The target is the protein with UniProt accession Q9VHN3. Its binding site is made mostly of loops, with a few strand and helix residues alongside.

Target sequence: MDPDDDLVLENEAEEIERLQLPEELKKPIDPEEEDERVARIEFNCSGCEMHEMVHYFGRKPPFALGVIYPEDNYVMRDPFQPPPPRWQSKPEYYIAMGTKCSICSKTVCKDPGCSFYYTASFCLPCGKEELKNWPPEAQARIRKQMSVSQGRQT

Starting minibinder, 102 residues: DFSETVIVIIVGDDPEELEEALEEIVEEAERLGAQVINRQIDGRIIVLVRNLRERDAERIAELAEELAEELGVEVVVEIVEGLSEKEAFTLAIELLMELEEE

Predicted structure:
Amino acid sequence: MDPDDDLVLENEAEEIERLQLPEELKKPIDPEEEDERVARIEFNCSGCEMHEMVHYFGRKPPFALGVIYPEDNYVMRDPFQPPPPRWQSKPEYYIAMGTKCSICSKTVCKDPGCSFYYTASFCLPCGKEELKNWPPEAQARIRKQMSVSQGRQT
Amino acid sequence: DFSETVIVIIVGDDPEELEEALEEIVEEAERLGAQVINRQIDGRIIVLVRNLRERDAERIAELAEELAEELGVEVVVEIVEGLSEKEAFTLAIELLMELEEE
């Protein structure tokens, strides 16, 4: 029962500072919450020119409520959607940018020209080396994906 | 061709039955090489099984319906082609809302 009871009894400087911090004073500012909204993780796709700063790397992004990925993903908050107010529990919009290749650990985006998924994520060069170890249907899928993606890159 | 997504929505009152249904779907999907992304909110489970060929998508849908009868959970299954992860979750939420209106 500290600041709220005594705010009127304090000096003018403290009163002015409180009045200059409007509705946010109802809740303490949480530095960890503000820090998690800063995109600090660099994402550079090894298969294309994509470069972004993202907010999270892992399987369970906290701002994508309830979402669980099968492998670590680079995930960013959707830059076109405002975050919900702190007092509302709403899922945020997000974008899963890409993963690390399961063989070489290079970062790849989800574009079919850069990566594909079969049992795990692979960059195209590693997938090309591994495809003979997969069932024929998976091999055909990867070859088709590579063909379509190359046709679209020009 | 391996562009099919199966959306599975699982609803029930018993968390153990929900988790069992999820585990069975995940195991079969992983055996097929599919990407599985799930979302669990308030006792409801949305499972996206992505990167499937049509035959395998039908297999997952059949499994989900069998589990509904076996475990007594409610299941909604939808097979879609060419949807992004975000589009698939959007459709899944719409399907869940329709289910809960009944």

The binder's second strand runs along the target loop from Leu65 to Tyr69, and its third helix sits against target Tyr93 and Tyr94. All structures and binding outcomes here come from computation, and none has been measured. Each trial is compared with the working design, the best variant so far.

## Trial 1: positions 34, 37 and 38

What happens with leucine in place of Ala34, glutamate in place of Ile37 and threonine in place of Asn38? Ala34 grazes target Tyr117, Ile37 rests on target Tyr69, and Asn38 pairs its backbone with target Ile68.

Prediction: The mutations greatly destabilize the complex and are dropped. No reliable pose emerges. A charge replacing a nonpolar contact may be costly, but the effects cannot be separated.

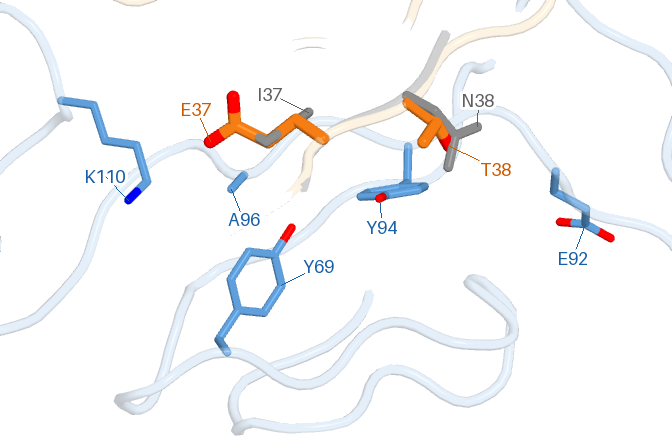
Thr38 and Glu37 near target Tyr69, Tyr94 and Lys110, with the old binder overlaid on the new pose; old side chains are gray, new ones orange and target residues blue. These views use one predicted model apiece and draw its polar contacts as dashes; the text follows the consensus of the predictions, so the two can differ.

## Trial 2: positions 33, 39 and 40

What about tryptophan in place of both Gly33 and Gln40, with isoleucine in place of Arg39? Gly33, in a loop, makes a backbone hydrogen bond with target Thr119. On the strand, Arg39 and Gln40 bond to the backbones of target Leu65 and Gly66, respectively.

Prediction: The complex is strongly destabilized, so the starting design stays. The binder cannot be placed with confidence, perhaps because added bulk and the missing arginine disrupt those bonds.

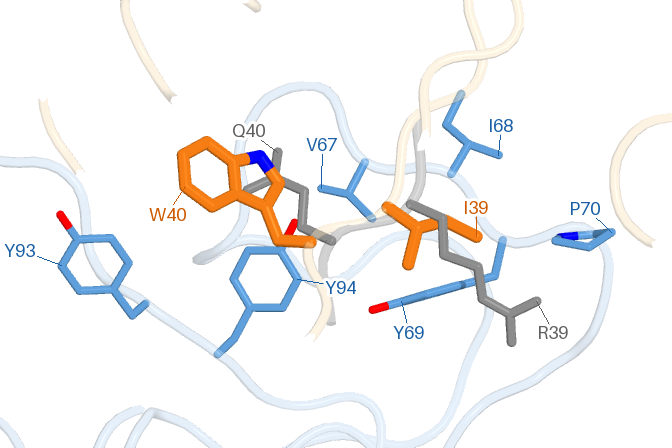
Ile39 and Trp40 with target Val67, Ile68 and Tyr93, the old binder overlaid.

## Trial 3: positions 2, 35 and 40

How does the binder fare with methionine in place of Phe2, valine in place of Gln35 and glutamate in place of Gln40? Phe2 leans on target Glu137 and Arg141, Gln35 meets target Tyr117, and Gln40 pairs with target Gly66.

Prediction: This set sharply destabilizes the complex and is discarded. With no dependable pose, the contacts cannot explain why.

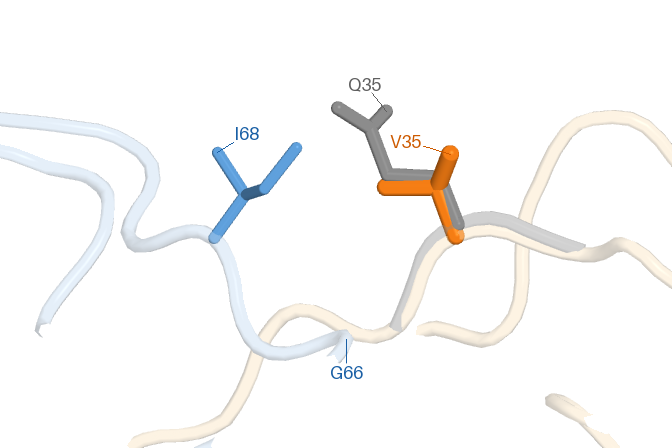
Val35 with target Gly66 and Ile68, the old binder overlaid.

## Trial 4: positions 40, 86 and 90

What follows from lysine in place of Gln40, glutamine in place of Lys86 and arginine in place of Thr90? Gln40 pairs with target Gly66. In the third helix, Lys86 forms a salt bridge with target Asp78 and touches target Tyr93, while Thr90 has no lasting contact.

Prediction: Together they stabilize the complex, and all three enter the working design. Lys40 keeps the backbone bond, Gln86 lies against target Tyr94, and Arg90 takes over target Tyr93. Packing against both rings may outweigh the lost interactions, which include the salt bridges to target Asp78 and Lys110.

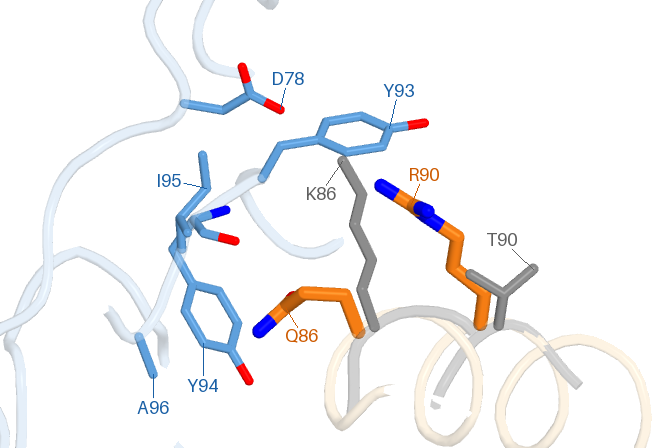
Gln86 and Arg90 with target Asp78, Tyr93 and Tyr94.

## Trial 5: positions 39 and 86

What about tryptophan in place of Arg39 and isoleucine in place of Gln86? Arg39 bonds to target Leu65 and lies along target Gly66, Val67 and Pro91. Gln86 touches target Tyr94.

Prediction: The pair greatly destabilizes the complex, and neither mutation is kept. The pose is uncertain. Tryptophan, like isoleucine earlier at 39, may lack arginine's flexible polar reach, though neither is tested alone.

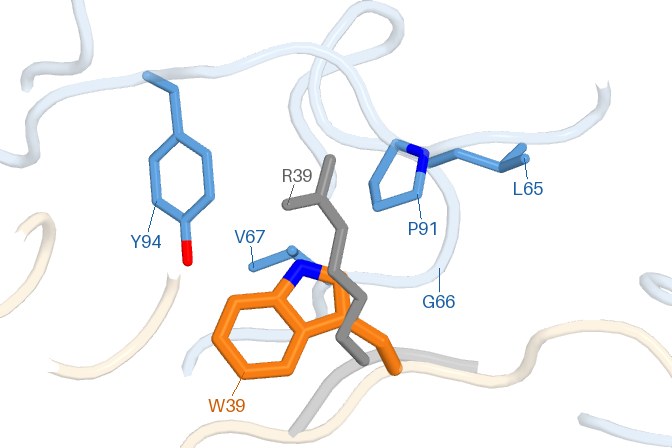
Trp39 with target Leu65, Val67 and Pro91, the old binder overlaid.

## Trial 6: position 2

What does glutamine in place of Phe2 do? This loop residue's ring contacts target Glu137, Ala138 and Arg141.

Prediction: It destabilizes the complex and is not kept. Gln2 hydrogen-bonds to target Arg141, and other contacts appear, but binder Glu85 and Gln86 lose their interactions with target Tyr94. Those losses may outweigh the gains.

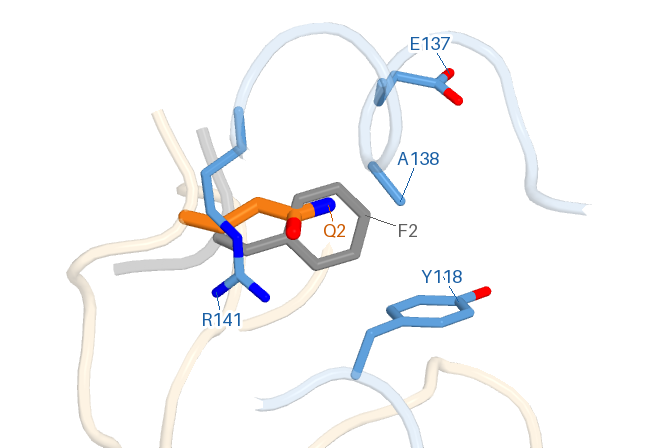
Gln2 with target Glu137, Ala138 and Arg141.

## Trial 7: positions 35 and 53

What comes of glutamate in place of Gln35 and aspartate in place of Arg53? Gln35, on the second strand, touches target Tyr117, and loop residue Arg53 forms a salt bridge with target Glu137.

Prediction: The complex is stabilized, and both mutations carry forward. Glu35 still touches Tyr117, adding target Pro70 and a salt bridge to target Lys110. Asp53 makes no persistent contact, but binder Arg55 now pairs with target Glu137. The gain may reflect adding one charge pair while replacing another.

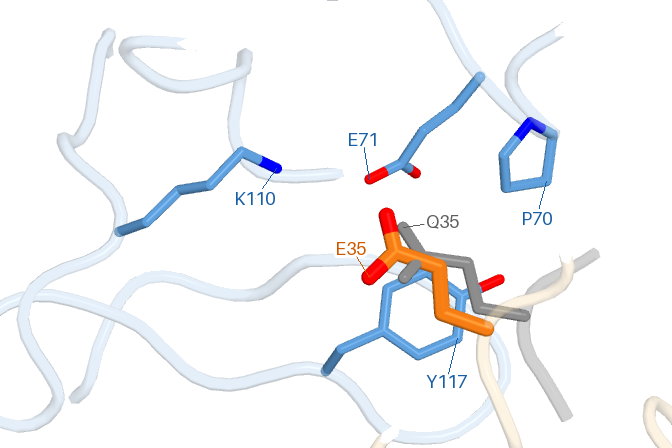
Glu35 with target Pro70, Lys110 and Tyr117.

## Trial 8: position 37

How does tyrosine in place of Ile37 fare? The isoleucine sits mid-strand against target Tyr69.

Prediction: This mutation alone severely destabilizes the complex, so Ile37 stays. No convincing pose is found. Taken with the earlier glutamate, this suggests a need for a compact nonpolar side chain.

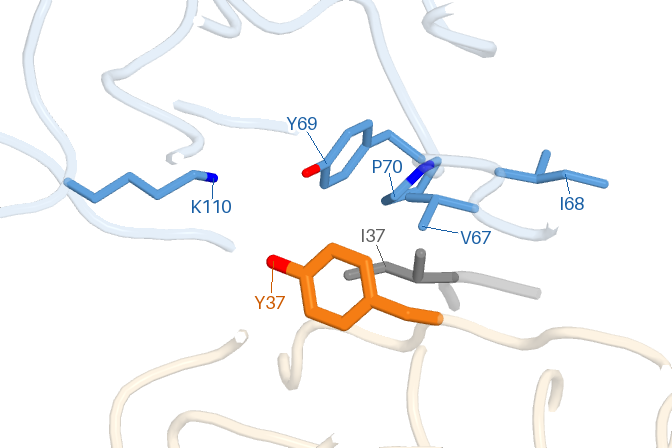
Tyr37 with target Val67, Tyr69 and Lys110.

## Trial 9: position 2

What about proline in place of Phe2, which now rests on target Arg141?

Prediction: Proline stabilizes the complex and joins the working design. It has no steady contact with the target, so contacts do not explain the gain. Its ring might usefully restrain the end of the chain.

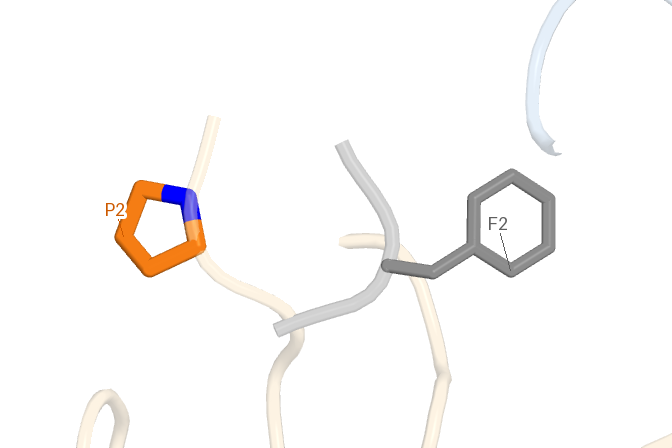
Pro2 with the old binder overlaid and no target residue close enough to draw.

## Trial 10: positions 34 and 35

What happens with tyrosine in place of Ala34 and leucine in place of Glu35? Loop residue Ala34 brushes target Tyr117, while Glu35 meets target Pro70, Tyr117 and Lys110.

Prediction: Stability is about unchanged, and the working design stands. Leu35 keeps the packing but loses the salt bridge, while Tyr34 hydrogen-bonds to target Arg141 and binder Asp56 forms a salt bridge with it. Gains and losses plausibly cancel.

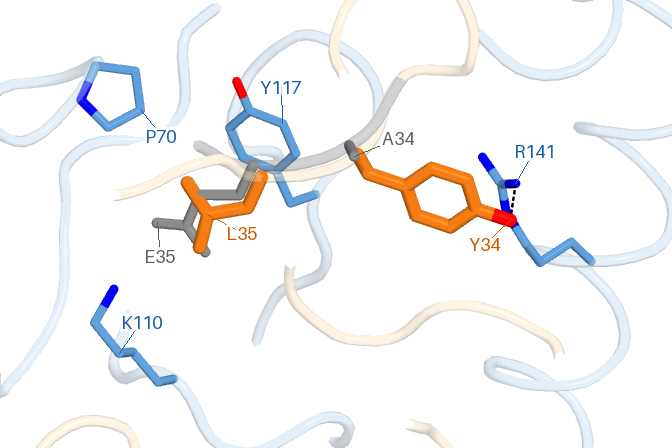
Leu35 and Tyr34 with target Pro70, Lys110, Tyr117 and Arg141.

## Trial 11: positions 33 and 38

What follows from methionine in place of Gly33 and phenylalanine in place of Asn38? The old residues make backbone hydrogen bonds with target Thr119 and Ile68, respectively.

Prediction: The complex is greatly destabilized, and both mutations are dropped. There is no trustworthy pose. Glycine adopts backbone angles that other residues resist, and the bond to Thr119 may depend on that freedom.

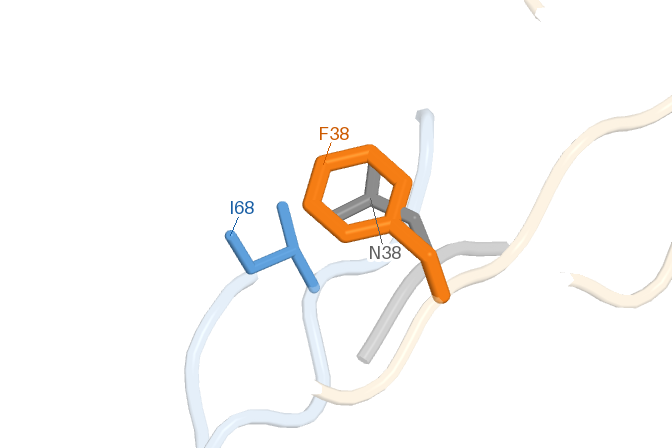
Phe38 with target Ile68.

## Trial 12: positions 33 and 38

What about isoleucine in place of Gly33 and tryptophan in place of Asn38, the same backbone partners of target Thr119 and Ile68?

Prediction: This pair also strongly destabilizes the complex and is set aside. The pose is again unresolved. Every variant lacking Gly33 fares badly, which casts suspicion on that change without isolating it.

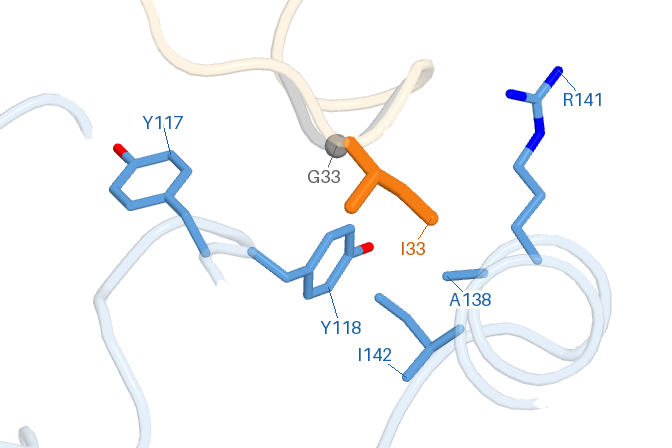
Ile33 with target Tyr117, Tyr118 and Arg141, the old binder overlaid.

## Trial 13: positions 38 and 93

What comes of isoleucine in place of Asn38 and tryptophan in place of Ile93? Asn38 both bonds to and lies against target Ile68. Binder Ile93, in the third helix, only just reaches target Pro91.

Prediction: The two stabilize the complex and are kept. Ile38 preserves both interactions with Ile68, and Trp93 settles against Pro91. A nonpolar neighbor suits isoleucine, and aromatic rings stack well on proline, so either mutation or both could be responsible.

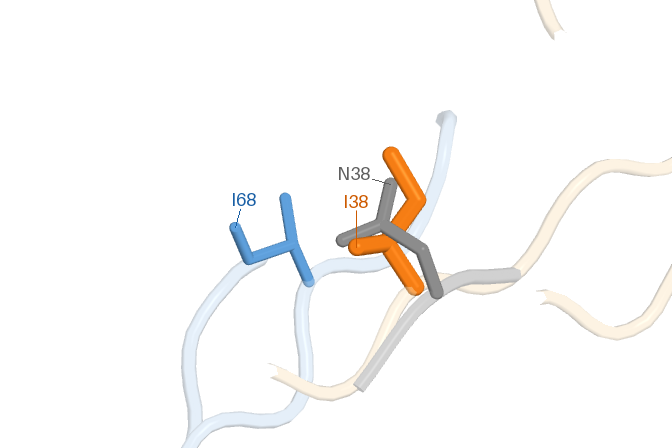
Ile38 with target Ile68.

## Trial 14: position 38

What does tyrosine in place of Ile38 do? The isoleucine touches target Ile68 and pairs with its backbone.

Prediction: The complex is about as stable as before, and Ile38 stays. Tyr38 makes the same contacts. Since a ring fits here, replacing Gly33 looks the likelier cause of the outcomes in trials 11 and 12.

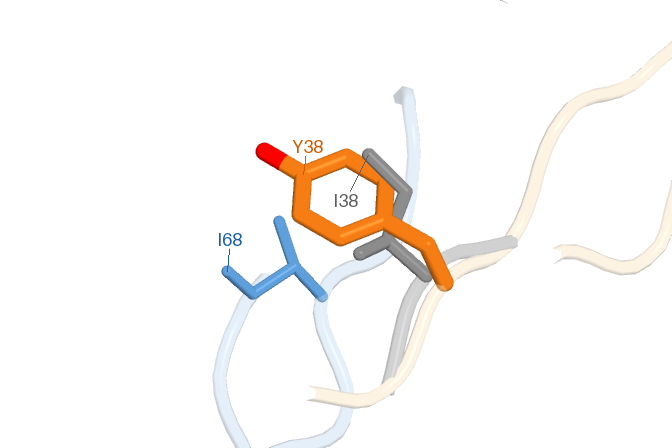
Tyr38 with target Ile68.

## The design and the target's preferences

The best design overall comes from trial 13, and its complex is predicted to be far more stable than the starting one, with a confidently modelled interface. It carries Pro2, Glu35, Ile38, Lys40, Asp53, Gln86, Arg90 and Trp93.

Final sequence: DPSETVIVIIVGDDPEELEEALEEIVEEAERLGAEVIIRKIDGRIIVLVRNLDERDAERIAELAEELAEELGVEVVVEIVEGLSEQEAFRLAWELLMELEEE

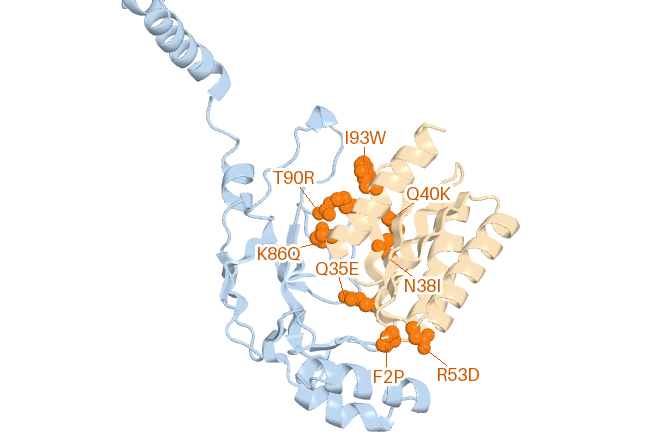
The whole final complex, with the target pale blue, the binder pale orange and side chains that differ from the start as orange spheres.

The predictions favor a binder strand whose backbone pairs with target Ile68 and Gly66 through positions 38 and 40. Along it, they favor compact, nonpolar Ile37 against target Tyr69 and a long, polar Arg39 reaching target Leu65. Position 38 accepts isoleucine or tyrosine, and lysine suits 40. Glutamate at 35 complements target Lys110, although leucine does about as well when accompanied by Tyr34.

Around the strand, the favored design keeps Gly33 bonded to target Thr119 and has proline at 2. Its helix offers polar Glu85 and Gln86 to target Tyr94, and aromatic Trp93 to target Pro91.

The predictions argue directly against tyrosine at 37 and glutamine at 2. On the weaker evidence of combined mutations, they also disfavor replacing Gly33 or Arg39, putting glutamate at 37, or putting tryptophan or glutamate at 40.